The target is a nuclear transport factor 2 family protein from Pseudomonas.

Target sequence: MPIPPDVLIARQIQWDVLVDAYLTQAAKVGDRDAASVFLDRAGVIADGTTIATPQVTTVDEKEGFILLRSVCGNDHYVIANWLASQEHLNACS

Starting antibody Fv, with the heavy chain (HC) and light chain (LC) each numbered sequentially: VH: QVQLQQSGPRLVRPSQTLSLTCAISGDSISNSNFIWSWIRQSPSRGLEWLGRTYYQLIWINDYAVSVKSRITVNPDTSRNQFTLQLNSVTPEDTALYYCARSRLFRPPFDIWGQGTLVTVSS VL: QSALTQPASVSGSPGQSITISCTGTSSDVVNLDFLSWYQQHPDKAPKVLLYEVSKRSSGVSSRFSGSKSGNTASLTISGLQAEDQADYHCSSVKSDGIIVFGGGTKLTVL

Computed backbone of the complex, before any changes:
């Protein structure tokens, strides 16, 4: 699975923490985010796999990218882009 | 406390299907924070990861290349358990089988079942 | 051959320190940054001691420590005690996402 351009851009940002994974096509599902995963730091989850994160909070934002932290505080994820499905389904502009 | 309790037959004949069950207490198998795996241990190969199942809006399965053609791991949400099915067994499948839990995105297995010794012989 | 190589056995006396090695092979790329160590007593399931090389699981004594250098991770047990006699396994992830284990090391406390 090729790495999306937004992930490559987000990866160049100097975050204050080690990023455990980059999320694309992200959408909020309650207090979690559903997304396609890229660059899992441990290599456990294959690139392009759709997952729901653990419960997360937003802890930083840089250059339009959002840093998430799991409620337990052990994992950090970066949202590289959001799913535009509602805009895709509803918006013509 | 989360616990994994295994069950299943201890003797299986060659060419038949090995089938084991791992029941989960203290959490739901559909908790998307966790991954549920089968691992086996034999004197000749040591510990060997076989495959996993986990819930992420749909059920996802991943299997080790060495057994991929013969293995199925099935979740059962109504009974809060998951099963291992290994088809066409040979004596080389004789091993102590474990189920185990890991976190999404993290390799270590932090909770293990008690183990089931399965012998494959005529 | 396993992608992770451990010595078959190690021994030490009570109160001493011992080190168990776990070395990645050149034929398989293993992510040593996510190496875990498990302790397994006879007739018991493995129990995770360390993860991510050096982080201790909850409830694990500070006598257990981990490090890595180059392509080798090490588990050090200081102040060796009789109950440390067990099998020790290292584990990590190959580049294809497959979980692998070392062959195991039997620790004997003399």

All structures here are computed, and every verdict on binding is a prediction from a modelled interface, not a measurement.

## Mutant 1: HC 54, 56 and 104

With HC Y54→V, Q56→Y and L104→T, predicted binding is much weaker than in the starting design, which remains the parent. There, HC Y54 in CDR-H2 and HC L104 in CDR-H3 both rest against target I45, while HC Q56 lies on target I51 and hydrogen-bonds to the A52 backbone. The mutant cannot be placed reliably on the target. Shrinking two hydrophobic side chains and losing the amide could each contribute.

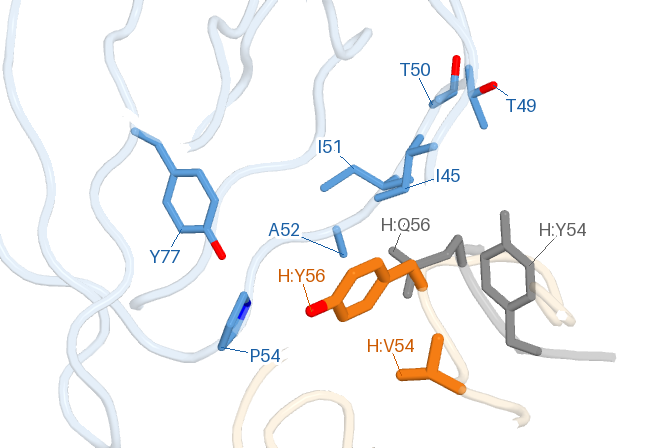
HC Q56→Y and Y54→V near target I45, I51 and A52, with old side chains gray, new ones orange and target residues blue. Dashes in these pictures mark polar contacts in a single prediction; a bond that most other predictions lack is treated as absent in the text.

## Mutant 2: HC 33 and 54

The combination of HC N33→D and Y54→L is expected to be a much stronger binder and becomes the parent. In CDR-H1, the asparagine hydrogen-bonds to target R32 and leans on P54. Aspartate gives up that packing but forms a salt bridge with the arginine. HC L54 only grazes target I45, where tyrosine packed, so the new charge pair is the likelier source of the gain, although neither mutation is tested alone.

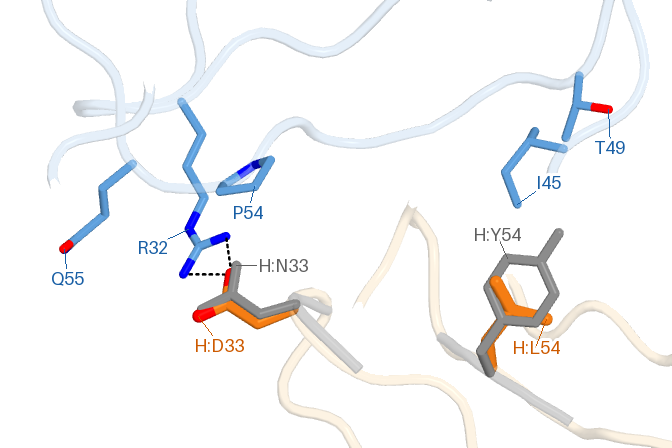
HC N33→D and Y54→L with target R32, I45 and P54.

## Mutant 3: HC 105, LC 34 and 93

Combining HC F105→Y with LC F34→L and V93→F makes the modelled interaction far weaker. In the parent, HC F105 sits among target A21, V37, D40, I45, I51 and Y77. LC F34 covers target R41 and A42, and LC V93 skims target A42 to V44. No dependable complex emerges for the mutant. A hydroxyl may be costly to bury in the largely nonpolar site around HC 105, but either LC mutation could also be responsible.

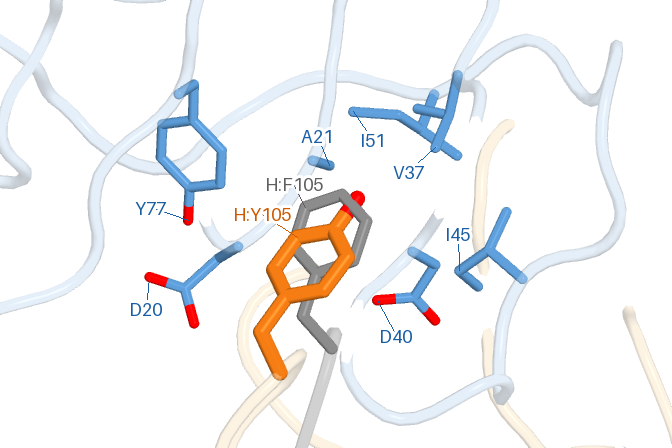
HC F105→Y among target A21, V37, D40, I45, I51 and Y77.

## Mutant 4: HC 54 and 60

The pair HC L54→Q and I60→L greatly underperforms the parent in silico. Before and after, HC 54 makes only marginal contact with target I45, as does HC 60 with target T49 and T50, so the contacts do not explain the drop. One possibility is that a polar amide is a poor neighbour for the hydrophobic I45.

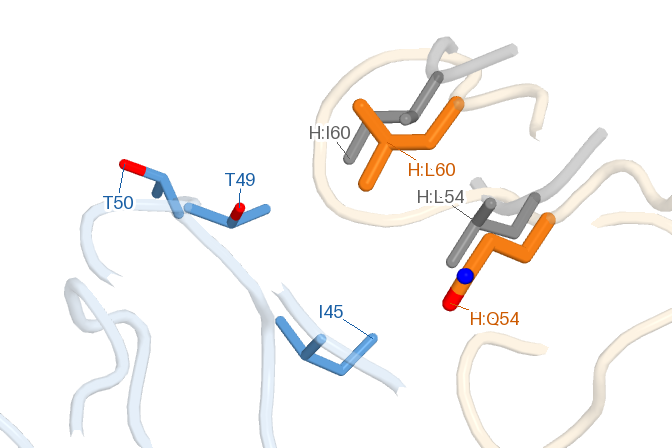
HC I60→L and L54→Q beside target I45, T49 and T50.

## Mutant 5: HC 56, 104 and 107

HC Q56→W, L104→M and P107→D give a design that is far inferior by the score. The parent uses HC Q56 against target I51 and A52, HC L104 against target I45, and HC P107 against target A42 and V44. The mutant's placement is too uncertain to assign contacts. Tryptophan may be too bulky to preserve the backbone hydrogen bond, and aspartate would put a charge beside nonpolar residues while removing proline's restraint on CDR-H3.

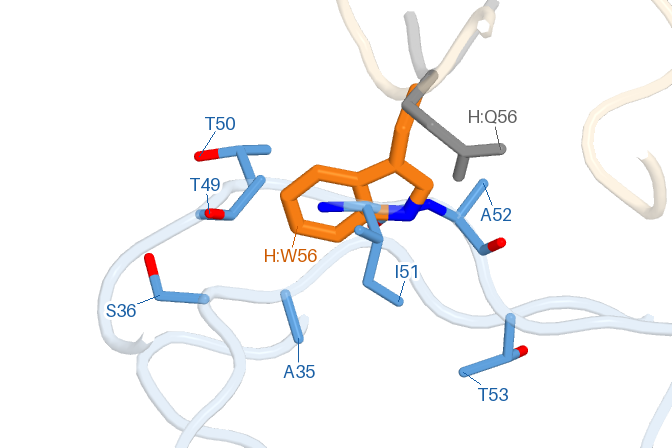
HC Q56→W, overlaid on the parent's pose, near target T50, I51 and A52.

## Mutant 6: HC 107 and LC 31

Predicted binding weakens sharply with HC P107→A and LC N31→D. The parent's proline packs against target A42 and V44, and LC N31 hydrogen-bonds to target R41. An aspartate near arginine may look attractive, but this bond is to the backbone, and aspartate lacks the amide's hydrogen-bond donor. Alanine may also loosen CDR-H3. Without a trustworthy model of the complex, both explanations are tentative.

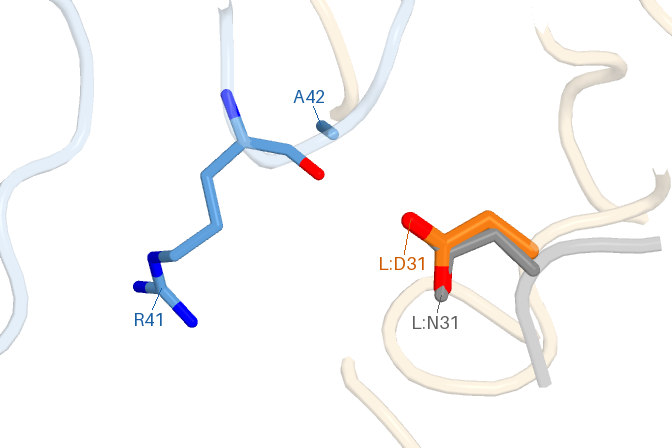
LC N31→D, overlaid on the parent's pose, beside target R41 and A42.

## Mutant 7: HC 60 and 106, LC 34

The mutant carrying HC I60→T, HC R106→Y and LC F34→E is expected to be a much weaker binder. HC I60 is peripheral, but HC R106 forms salt bridges with target D20 and D75 and a hydrogen bond to the N74 backbone. Tyrosine cannot supply that charge, and glutamate removes the LC ring lying on target R41 and A42. Either loss could explain why no convincing bound arrangement is found.

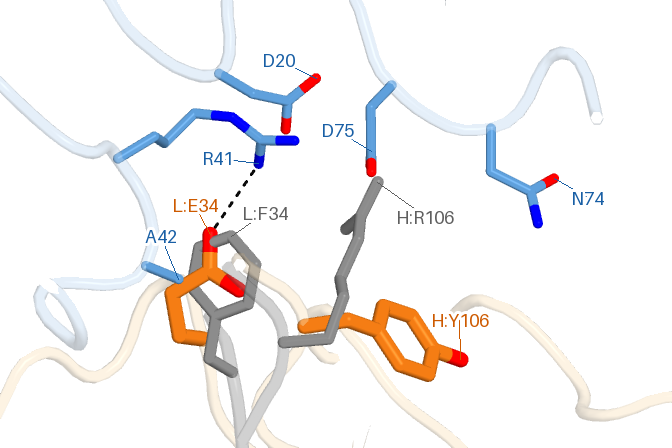
LC F34→E and HC R106→Y with target D20, R41, A42 and D75.

## Mutant 8: HC 32 and LC 29

HC S32→T and LC V29→P leave predicted binding essentially unchanged, and the parent is kept. The serine's hydrogen bond to target R32 gives way to light contact between threonine and target R32 and A52, suggesting that this bond is dispensable. LC 29, in CDR-L1, has no persistent contact as either valine or proline.

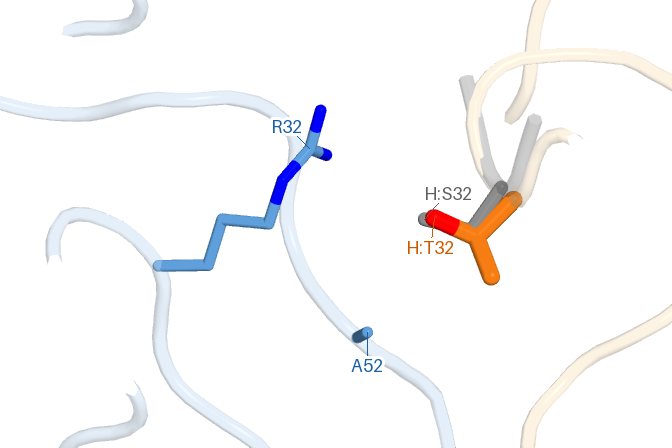
HC S32→T next to target R32 and A52.

## Mutant 9: HC 32, 57 and 60

With HC S32→T, L57→F and I60→L, the design outperforms the parent in silico, and all three mutations are carried forward. Leucine at HC 57 merely brushes target A34, T50, I51 and A52, whereas phenylalanine packs against all of them. HC T32 now rests on target A52 instead of bonding to R32, and HC 60 still only skims target T49 and T50. The broad ring covering these strand residues probably supplies most of the benefit, though its effect is not isolated.

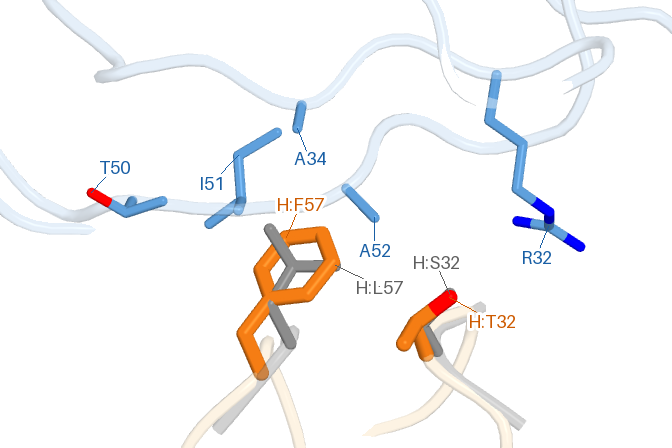
HC L57→F and S32→T with target R32, A34, T50, I51 and A52.

## Mutant 10: HC 32 and 57, LC 34

The modelled interaction gets much weaker after HC T32→L, HC F57→M and LC F34→Q. Methionine keeps none of the ring's steady contacts with the target strands, and LC Q34 retains target A42 but no longer packs on R41. HC L32 adds packing on target R32, and LC E52 gains a salt bridge to target R41. These gains apparently cannot repay the loss of two aromatic side chains.

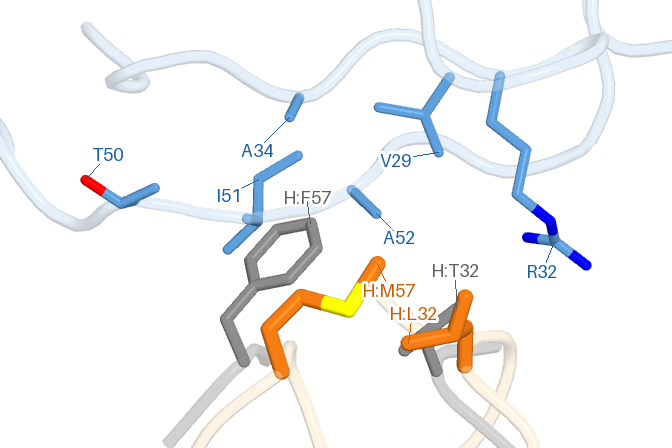
HC F57→M and T32→L with target R32, A34, T50, I51 and A52.

## Mutant 11: HC 52 and 56, LC 93

HC R52→V, HC Q56→V and LC V93→W together underperform in silico by a wide margin. In the parent, HC R52 and Q56 hydrogen-bond to the target backbone at V44 and A52, respectively, which a valine side chain cannot do. Tryptophan might also crowd the target loop from A42 to V44, which LC V93 lightly touches. The mutant's own contacts cannot be modelled with confidence.

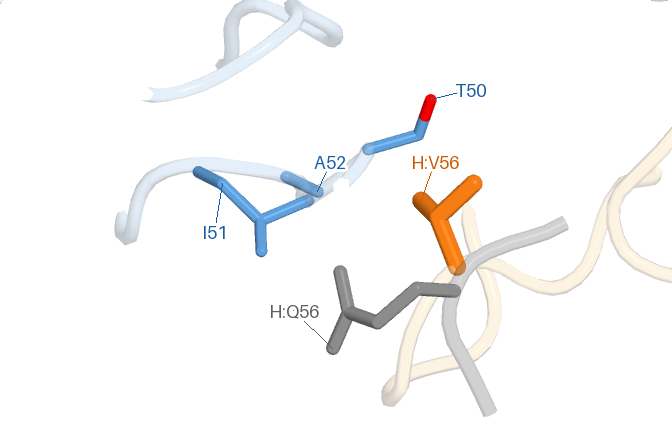
HC Q56→V beside target T50, I51 and A52.

## Mutant 12: HC 106 and 108, LC 98

Predicted binding is stronger with HC R106→K, HC P108→E and LC I98→S, and this mutant becomes the parent. Lysine preserves the salt bridges to target D20 and D75 without arginine's close approach to the positively charged target R41. Relief of that repulsion is a plausible cause, outweighing the lost packing of HC P107 on target A42. HC 108 and LC 98 make no lasting target contact before or after, but could act through loop shape.

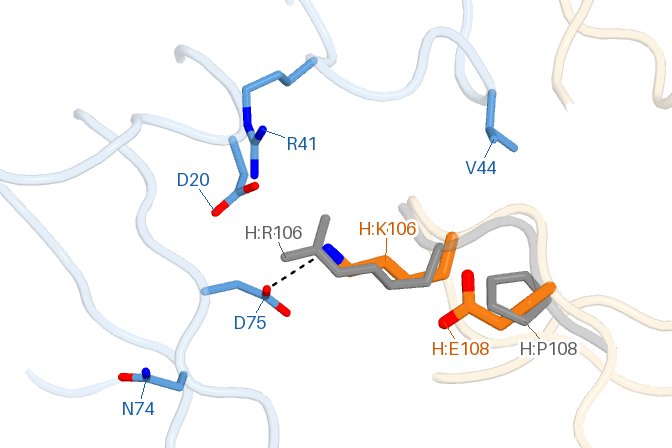
HC R106→K and P108→E with target D20, R41 and D75.

## Mutant 13: HC 33 and 107

Introducing HC D33→R and P107→L yields a mutant far inferior by the score. The first mutation replaces the salt-bridge partner of target R32 with a like charge. The second exchanges the rigid ring on target V44 for a larger, more mobile side chain. Repulsion and a disturbed CDR-H3 are reasonable inferences, but no reliable complex is available to distinguish them.

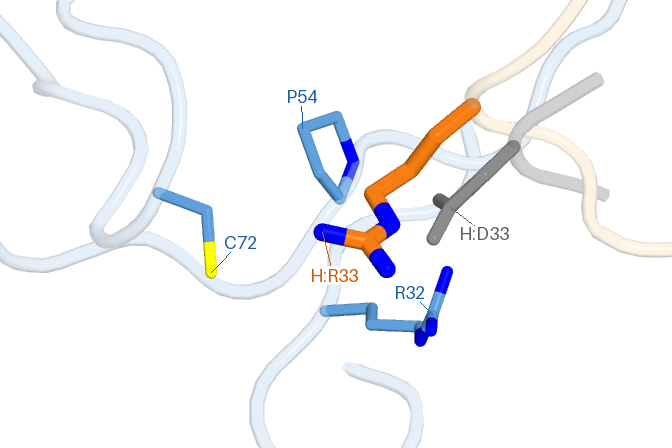
HC D33→R near target R32, P54 and C72.

## Mutant 14: HC 56 and LC 52

HC Q56→V with LC E52→Y is expected to give a much weaker binder. Valine packs on target T50 and I51 but loses the hydrogen bond to the A52 backbone, and neighbouring HC F57 loses its packing on target T50 and I51. The glutamine may therefore help position the ring as well as anchor the loop. LC 52 trades a glancing contact with target R41 for one with D75, and may share in the loss.

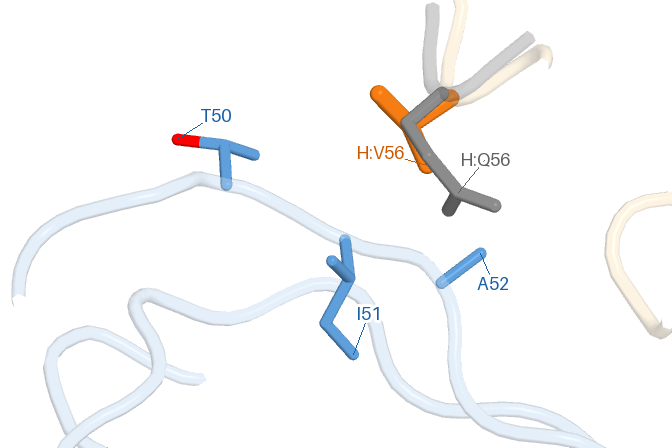
HC Q56→V against target T50, I51 and A52.

## Mutant 15: HC 105 and 107, LC 97

After HC F105→W, HC P107→N and LC G97→K, the modelled interaction is far weaker. Tryptophan may overfill the site that phenylalanine occupies among target V37, D40, I45, I51 and Y77. Asparagine removes the proline resting on target V44, and lysine adds bulk and charge where glycine approaches target G43 and V44. The binding geometry is unresolved, so no single cause can be assigned.

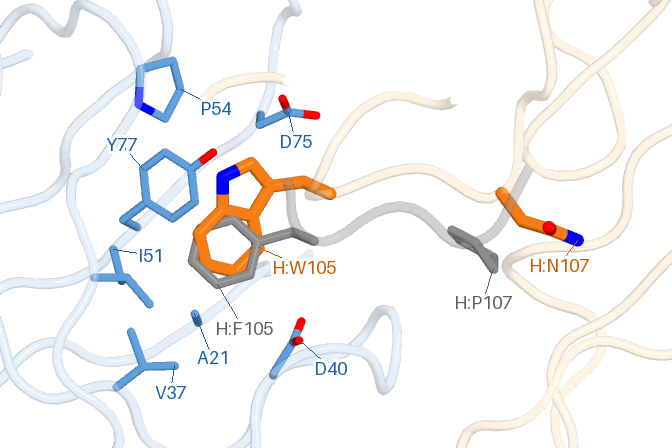
HC F105→W and P107→N with target V37, D40, I51 and Y77.

## Mutant 16: HC 54 and 58, LC 94

The design with HC L54→M, HC I58→V and LC K94→L is about level with the parent in silico and is not adopted. Methionine packs on target I45, which leucine hardly reaches, and HC L104 gains contact with target I51. HC 58 and LC 94 have no steady contacts in either form. Extra packing evidently need not improve the prediction.

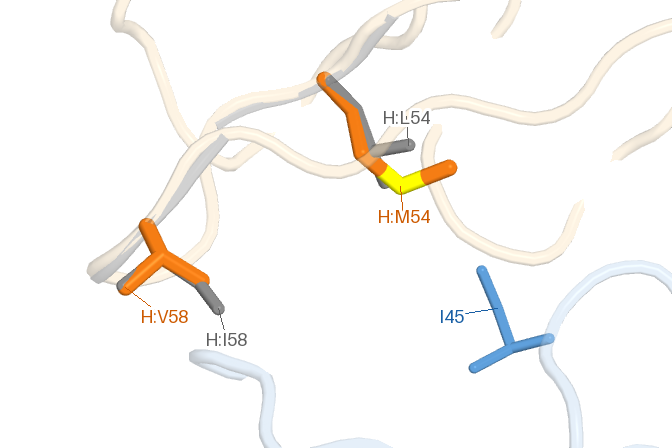
HC L54→M and I58→V with target I45.

## Mutant 17: HC 32 and 35, LC 97

HC T32→W, HC I35→L and LC G97→M weaken predicted binding, so the parent stands. Tryptophan keeps target A52 and extends to V29 and R32, LC M97 packs on target A46, and HC F105 picks up target P54. Only faint contacts disappear: HC 35 with target I45, and LC 97 with target G43 and V44. The contacts do not account for the decline, though strain from the larger side chains might.

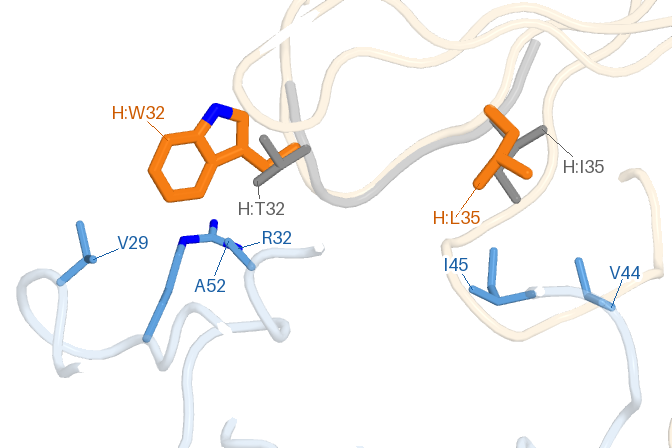
HC T32→W and I35→L with target V29, R32, V44, I45 and A52.

## The resulting design

Mutant 12 is the best design overall, with predicted binding far stronger than at the start and a confidently modelled interface. It carries HC S32→T, N33→D, Y54→L, L57→F, I60→L, R106→K and P108→E, together with LC I98→S.

Final sequence: VH: QVQLQQSGPRLVRPSQTLSLTCAISGDSISNTDFIWSWIRQSPSRGLEWLGRTLYQFIWLNDYAVSVKSRITVNPDTSRNQFTLQLNSVTPEDTALYYCARSRLFKPEFDIWGQGTLVTVSS VL: QSALTQPASVSGSPGQSITISCTGTSSDVVNLDFLSWYQQHPDKAPKVLLYEVSKRSSGVSSRFSGSKSGNTASLTISGLQAEDQADYHCSSVKSDGSIVFGGGTKLTVL

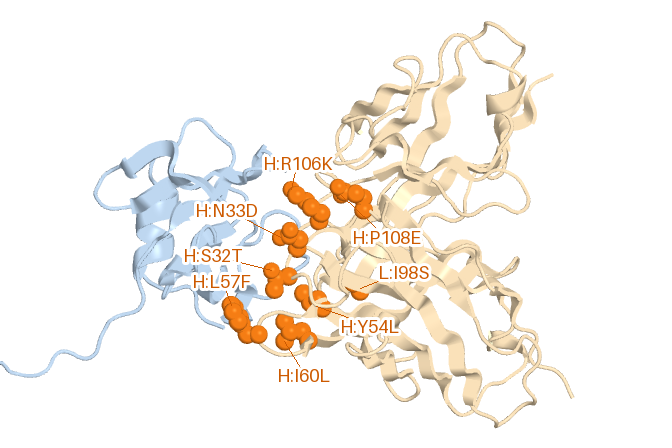
The final complex, with the target pale blue, the binder pale orange and side chains that differ from the start as orange spheres.

## What this target wants

The predictions favor a hydrophobic centre flanked by matched charges. At the centre, phenylalanine at HC 105 sits among target V37, D40, I45, I51 and Y77, supported by HC L104 on target I45 and by HC P107 and LC V93 on target V44. Aromatic rings also suit HC 57, over target A34 and T50 to A52, and LC 34, over target R41 and A42.

The preferred charges are aspartate at HC 33, facing target R32, and lysine at HC 106, reaching target D20 and D75 while staying clear of R41. HC R52, HC Q56 and LC N31 provide polar side chains that hydrogen-bond to the target backbone. HC 54 accepts leucine or methionine, and HC 32 a small serine or threonine.

The predictions disfavor a positive charge at HC 33, a neutral residue at HC 106, glutamine at HC 54 and bulk at HC 32. Every mutant that replaces HC Q56, HC F105, HC P107 or LC F34 is also expected to bind far more weakly. Because these mutations always come in combination, each individual warning is an inference. The favored designs keep the central residues and improve charge pairing and packing around them.